Student: I'd like to start with the patch of the target that this binder covers. The target is a SagB family peptide dehydrogenase from Heyndrickxia sporothermodurans, and the binder is a nanobody. Here are the two starting sequences.
Target: MSKIHSRTDLTNNNLHNFVNNVESFHSTVFQKHKKIVKPTNLIYSNRKTSRDFNENKEIKEEDFEYILNNLYNSYPSAGGFYDVYSYLFINNVESYPSGIYHYNFSDEKPKCIYAGDIKAFVETANIQHEIINKSSFFILFCADTRRYIKKYGERGYRFLMLETGHISQNVINLSSSLNIGNFSCGGYLDNRYKDVLELNDYEIITHQLALGINII
Starting nanobody: QVQLQESGGGLVQPGGSLRLSCAASGFTFSDYVMGWFRQAPGKEREFVAASLSINGSTNYADSVKGRFTISTDNAKNTVYLQMNSLNSGDTAVYYCAAAPLGSLYVTRPENYQYWGQGTQVTVSS

The two are predicted to dock like this:
């Protein structure tokens, strides 16, 4: 596995420094970028990050399956590999018991790995666990790195992050079109997920995205 | 009382097919994960397949994927295992298992609360 990937892992040993850096940035005076507004068609609507989910509201089965059926559509993949896949951590989706599900583009339905309450685990694995645990489900994007590393070396790591970004933006657009809230949440402890999912050394976690019903 | 009763085992030639049935009583199928496990002599019990009847989610061991199909009939409280293209490595006692939804890893036999008595499948070589 590339050294650059392992250096980006968030662990119990470096969590404190990560949190301190984040909090210090918020206390410093930085000028935010001013958006230059050009004439636009608002068909895409203003995307907005959701931070307050209603944990008592479920996502309907048909909306959930619509998101999954389109999750891996129409994005570029380096080398044409398409080796990014997902774990779905479900709290509150109609007809889907809470648990952990595996899903890739060749699957018709997600495959249940673990059936049970996930909230205690989420607390151990995430800085922003309070927001995530109120979501209906979240997607943990994972990748098999072997073909990317073989073809591109360490630069393959960069391509995987970009590829995940393409997929994640598709999900954000899909969820927005269904009035389902979304929250990109990168403050997770990689090793906690690797252990619970029993990931191989050549598999990495690339991103995390929570979806749920907004509180108004 | 939860009870599971397997049937359909027997002797079959390589390349043949069998369909195992597991009649369940004492619980509502949609509240449970239903699984098939097998144990060859001298080996540990291993996962074969599982199904969540509420949404049709299925999970298969790599060694049987594409050859075996798990299905359920909720009206009859029965789970089936269709086994095609059998080979000598499939010889084992096959067990039906059930676990209520909650705190289980689907592939782990220790997470299942209820077990049938087993049915022998023998693939003659």
What does the covered surface look like?

Tutor: Its core is a target strand, Lys111 to Ala115, with Ile100 and Tyr101 on a neighbouring strand. Loops add Ser95, Tyr96, Pro97, Lys109 and Pro110 on one side, and Gly116 and Asp117 on the other. Val196, on a helix, and the acidic Glu198 complete the patch. So it is largely nonpolar, with exposed backbone and a few charges. The binder's CDR2 covers the Pro97 and Lys109 side, while its CDR3 runs along the strand. Numbering is sequential along each chain. The structures and the binding effects here are all computed estimates, and only experiments could confirm them.

Student: The first mutant carries L104V and Y105R, both in CDR3. The binder's Leu104 pairs backbone to backbone with the target's Ala115 and also packs against it, while Tyr105 packs on Tyr114. What consequence do these replacements have for the predicted binding?

Tutor: Binding is predicted to become stronger, so this mutant becomes the working design. Val104 keeps the backbone pairing but loses the packing. Arg105 now packs on Val196 and its side chain hydrogen-bonds to that residue's backbone. The new contacts at 105 probably help, though the pair was not separated.

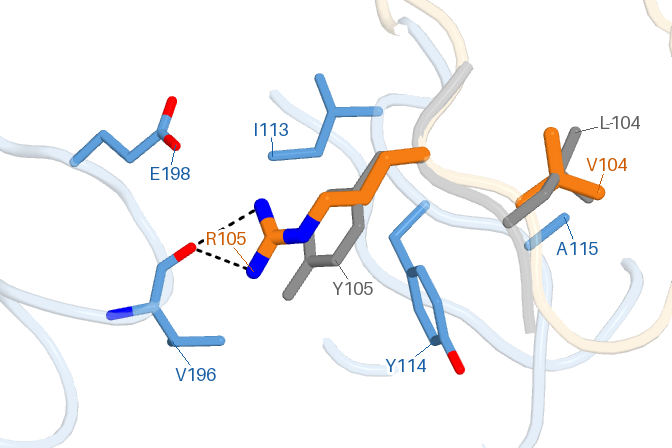
Close-up of L104V and Y105R near the target's Ile113, Tyr114, Ala115, Val196 and Glu198, with the old side chains in gray, the new ones in orange and the target's residues in blue. Only one of the repeated predictions is pictured each time, with dashes for its possible hydrogen bonds; the discussion ignores those that don't recur across predictions.

Student: Next comes L52F in CDR2. Leu52 packs on the target's Pro97 and Cys112. Does Phe52 make the binder stickier, according to the predictions?

Tutor: No, it is predicted to be much less sticky, and the working design stays as it was. The model finds no reliable placement for the mutant, so there are no new contacts to read. Phe is nonpolar too, so its larger size may be the problem.

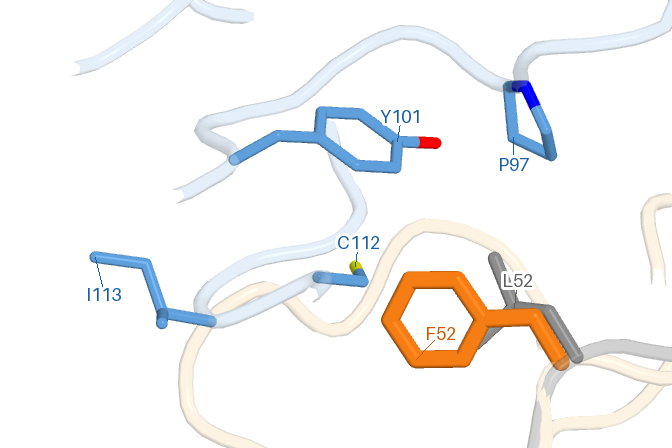
Close-up of L52F, laid onto the earlier design's pose, with the target's Pro97, Tyr101, Cys112 and Ile113.

Student: What about L52W together with N59K? Besides Leu52's packing, this changes Asn59, whose side chain hydrogen-bonds to the backbone of the target's Cys112. Is the pair a predicted upgrade?

Tutor: No, it is a large predicted downgrade, and the working design is kept. Again the mutant has no dependable pose. Trp is bulkier still than Phe, and Lys59 brings positive charge towards a patch that contains Lys111. Either could hurt, and the pair does not say which does.

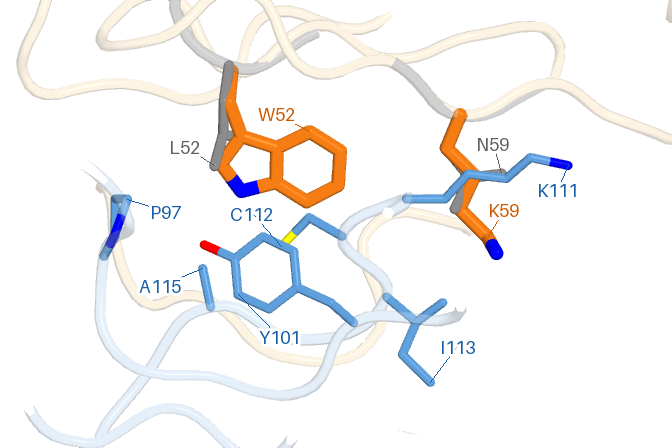
Close-up of L52W and N59K, laid onto the earlier design's pose, with the target's Pro97, Tyr101, Lys111, Cys112, Ile113 and Ala115.

Student: Then L52T with G56D, still in CDR2. Gly56 only grazes the target's Lys109. What consequence is predicted for binding?

Tutor: Binding is predicted to become far weaker, so nothing is carried forward. The interface cannot be placed with confidence. Thr52 is smaller and more polar than Leu, which probably suits Pro97 and Cys112 less well. Asp56 might have been expected to attract Lys109, but any such benefit does not rescue the pair.

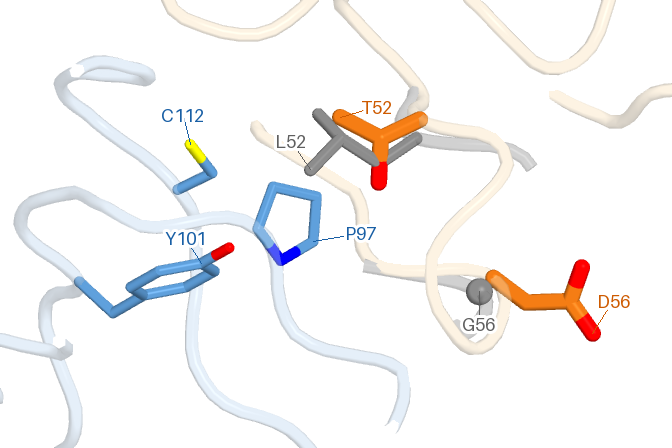
Close-up of L52T and G56D, laid onto the earlier design's pose, with the target's Pro97, Tyr101 and Cys112.

Student: Now a single replacement in CDR3, S103N. Ser103 pairs backbone to backbone with the target's Ala115. Is the mutant predicted to be stickier?

Tutor: Yes, stickier, and it becomes the working design. Asn103 keeps the backbone pairing and adds a hydrogen bond to Tyr114. The neighbouring Val104 also packs on Ala115 again. As this is the only change, the gain belongs to it, probably through the longer polar side chain.

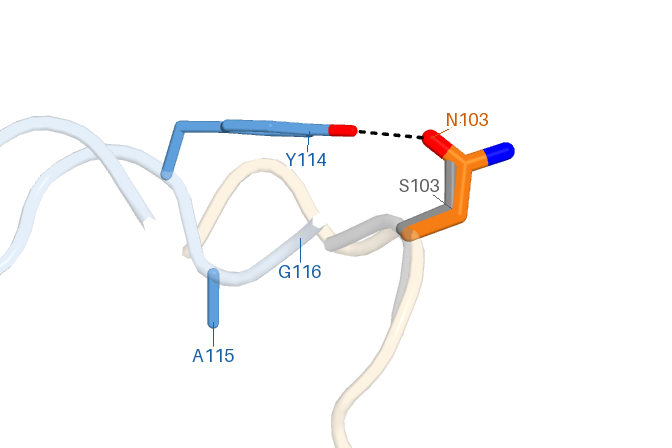
Close-up of S103N beside the target's Tyr114, Ala115 and Gly116.

Student: R105N returns to position 105, where Arg105 packs on Val196 and hydrogen-bonds to its backbone. Is it a predicted upgrade?

Tutor: No, it is a large predicted downgrade, and Arg105 stays. Asn105 only brushes Ile113 and Tyr114 and has no contact with Val196. Val104 loses its packing on Ala115, although the binder's Gly102 gains a backbone hydrogen bond to that residue. Asn is probably too short to replace what Arg does here.

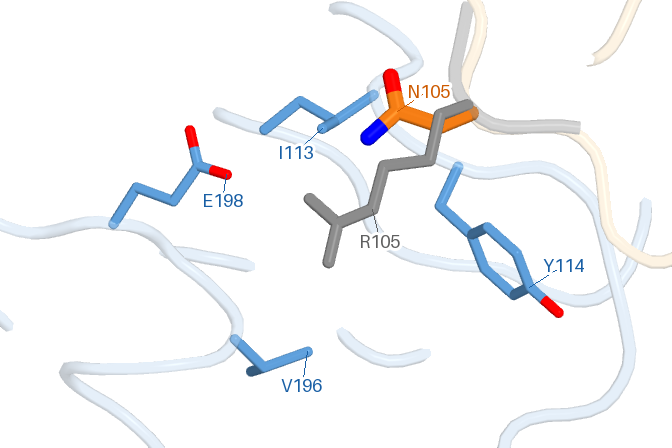
Close-up of R105N with the target's Ile113, Tyr114, Val196 and Glu198.

Student: The next mutant joins S57K to N103I. Ser57's side chain hydrogen-bonds to the backbone of Pro110 and Cys112, and Asn103 bonds to Tyr114 while pairing with Ala115. What happens to the predicted binding?

Tutor: It becomes much weaker, and the working design is unchanged. No trustworthy pose emerges. Lys57 would add positive charge near Lys109 and Lys111, and Ile103 cannot make a side-chain hydrogen bond. Both are plausible costs, but their shares are unknown.

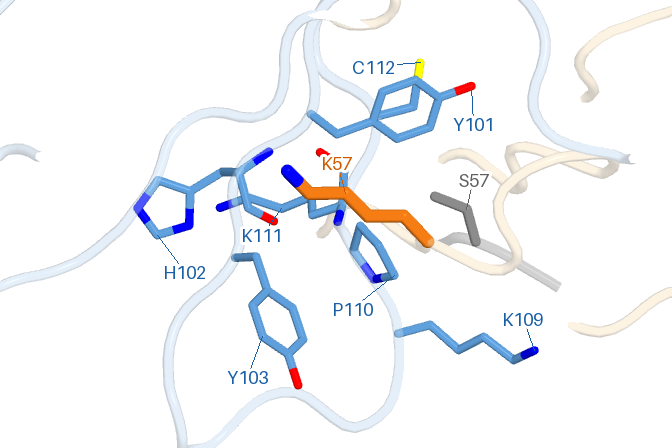
Close-up of S57K, laid onto the earlier design's pose, with the target's Tyr101, His102, Tyr103, Lys109, Pro110, Lys111 and Cys112.

Student: L52G with R105S trims two anchors at once, Leu52 on Pro97 and Cys112, and Arg105 on Val196. Does it make the binder stickier in the predictions?

Tutor: No, far less sticky, so both original residues remain. The model cannot settle the complex. Both new residues are small, and the likely reason is lost contact at one or both sites.

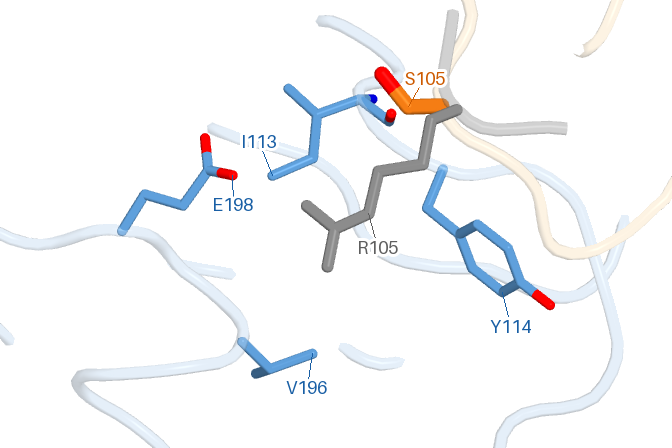
Close-up of R105S, laid onto the earlier design's pose, with the target's Ile113, Tyr114, Val196 and Glu198.

Student: N103S puts the starting residue back at 103, and here it comes with V106I. Val106 packs on the target's Cys112 and Ile113 and pairs with Ile113 through the backbone. Is this pair a predicted upgrade?

Tutor: No, a large predicted downgrade, and the working design stands. The contacts cannot be read with confidence. Ser103 would give up the side-chain bond to Tyr114, in line with the gain S103N brought. Whether the extra bulk of Ile106 also hurts cannot be told from this pair.

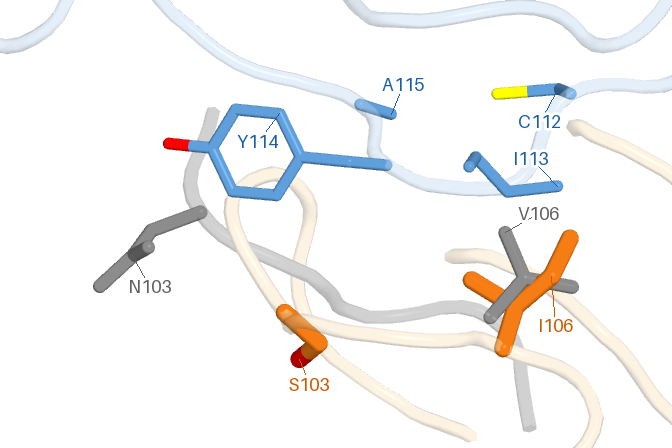
Close-up of N103S and V106I with the target's Cys112, Ile113, Tyr114 and Ala115.

Student: G102F and N103P change neighbours in CDR3. Gly102 lies lightly against the stretch from Tyr114 to Asp117, and Asn103 has the contacts we just discussed. What consequence is predicted?

Tutor: Binding is predicted to become far weaker, and neither replacement is kept. The pose is unreliable. Pro has no backbone N-H to offer and cannot copy Asn's side-chain bond, while Phe102 puts bulk where there was none. Either could be responsible.

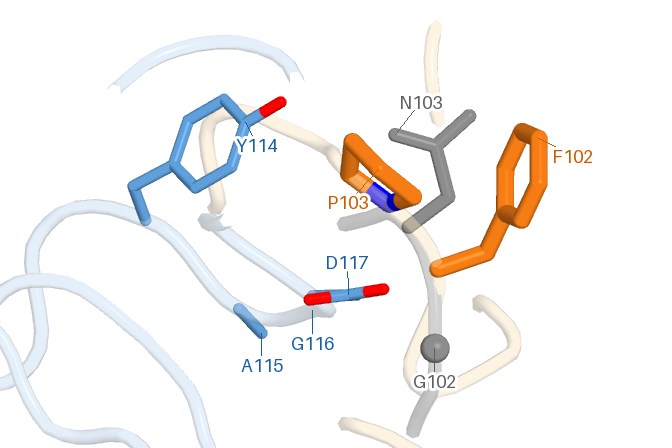
Close-up of G102F and N103P with the target's Tyr114, Ala115, Gly116 and Asp117.

Student: F29L in CDR1 comes with R105W. Phe29 has no lasting contact with the target, whereas Arg105 packs on Val196 and bonds to its backbone. Is the mutant predicted to be stickier?

Tutor: Yes, stickier, and it becomes the working design. Trp105 gives up the hydrogen bond but packs on Ile113, Tyr114 and Val196. Leu29 still has no lasting target contact. The broad aromatic side chain at 105 probably suits this nonpolar spot, though F29L was not tested separately.

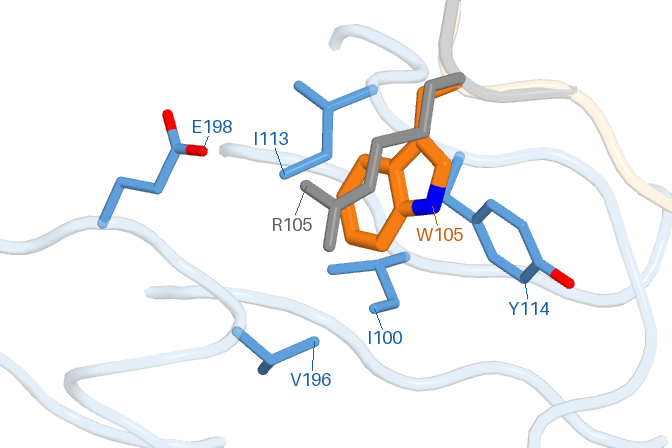
Close-up of R105W with the target's Ile100, Ile113, Tyr114, Val196 and Glu198.

Student: I54Y goes with G102H. Ile54 packs on the target's Ser95 and Pro97, and Gly102 still lies lightly against the strand end. Is that pair a predicted upgrade?

Tutor: No, it is a large predicted downgrade, and the working design is retained. Tyr54 keeps the packing on Ser95 and Pro97, and His102 only skims Ala115. Trp105 even gains packing on Ile100. However, the binder's Asn55 loses its packing on Tyr96 and its backbone hydrogen bond to Lys109. Those losses may contribute, but the contacts do not fully explain so large a drop.

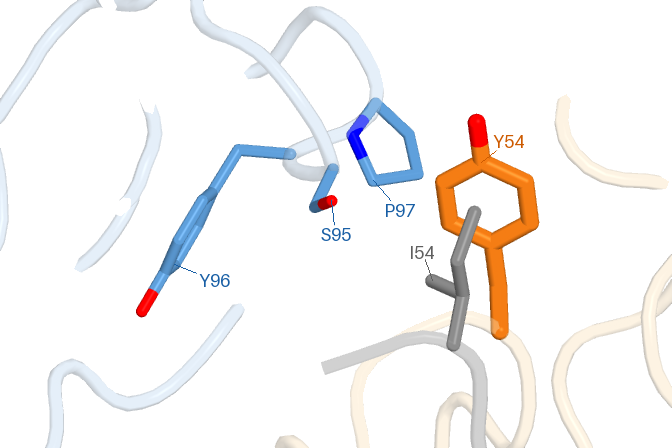
Close-up of I54Y with the target's Ser95, Tyr96 and Pro97.

Student: Now L52D with V106L. Leu52 packs on Pro97 and Cys112, and Val106 packs on Cys112 and Ile113 while pairing with Ile113. How is binding predicted to change?

Tutor: It becomes far weaker, so the working design is untouched. Asp52 has no lasting contact. Leu106 keeps Val106's contacts and adds Tyr114, and the binder's Lys65 forms a salt bridge with the target's Asp107. Still, Ile54 loses Ser95, and Asn55 loses Tyr96 and the bond to Lys109. A charged residue in Leu52's nonpolar spot is the likelier fault, though the pair leaves doubt.

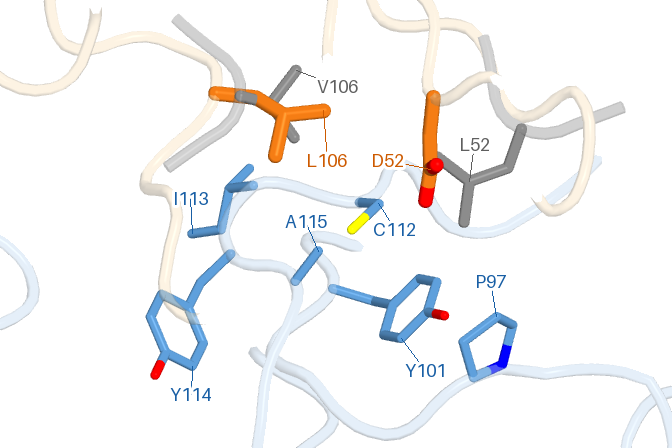
Close-up of L52D and V106L with the target's Pro97, Tyr101, Cys112, Ile113, Tyr114 and Ala115.

Student: S57T and R108Y come together. Ser57 bonds to the backbone of Pro110 and Cys112, and Arg108 forms a salt bridge with Glu198. Is the mutant predicted to be stickier?

Tutor: No, less sticky, a plain loss rather than a drastic one, and the working design stays. Thr57 packs on Tyr96 and Pro110 but no longer makes those hydrogen bonds. Tyr108 still hydrogen-bonds to Glu198, but being neutral it cannot form a salt bridge. Both changes probably cost something.

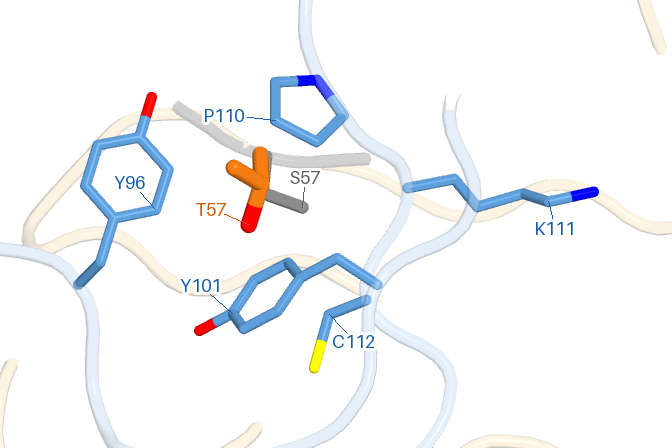
Close-up of S57T with the target's Tyr96, Tyr101, Pro110, Lys111 and Cys112.

Student: And G102H with V106K? Gly102 lies lightly against the strand end, and Val106 packs on Cys112 and Ile113. Is it a predicted upgrade?

Tutor: No, a large predicted downgrade, and it is not carried forward. The model offers no dependable pose. Lys106 would place a charge among nonpolar neighbours, which is a likely cause, but His102 may share the blame.

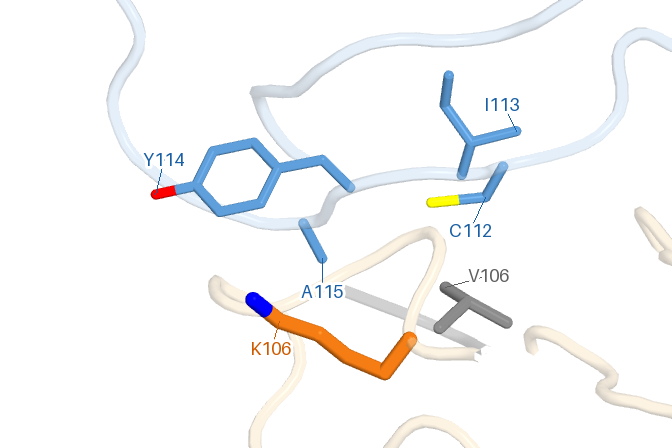
Close-up of V106K, laid onto the earlier design's pose, with the target's Cys112, Ile113, Tyr114 and Ala115.

Student: So which design is the overall best?

Tutor: The one from F29L with R105W. Compared with the start it carries F29L, S103N, L104V and Y105W, and its predicted binding is far stronger.
Final nanobody: QVQLQESGGGLVQPGGSLRLSCAASGFTLSDYVMGWFRQAPGKEREFVAASLSINGSTNYADSVKGRFTISTDNAKNTVYLQMNSLNSGDTAVYYCAAAPLGNVWVTRPENYQYWGQGTQVTVSS

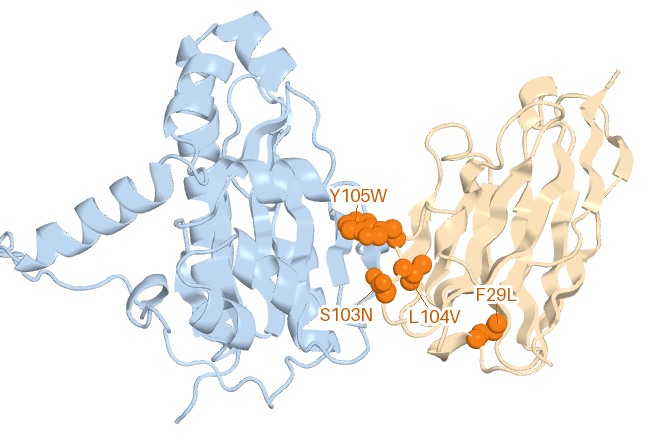
The whole final complex, with the target in pale blue, the binder in pale orange and the side chains that differ from the start as orange spheres.

Student: What does this target want from a binder, then?

Tutor: In CDR2, the predictions favor Leu at 52, against Pro97 and Cys112. Phe alone fails there, and Trp, Thr, Gly and Asp all fail in pairs. They also favor keeping Ile54, and small polar Ser57 and Asn59, whose side chains bond to the target's backbone. The evidence at these three comes only from pairs.

In CDR3, Asn103 is the clearest lesson, since it improved the prediction by itself. Position 105 wants reach and contact with Val196: Arg serves, Trp appears to serve better, and Asn falls short. Val106 suits the nonpolar strand, and Arg108 suits acidic Glu198, though their replacements were tested only in pairs. Gly102 is best left small, with the same doubt.

What to avoid, on these predictions, is charge or a change of size at 52, short polar residues at 105, and added positive charge near Lys109 and Lys111.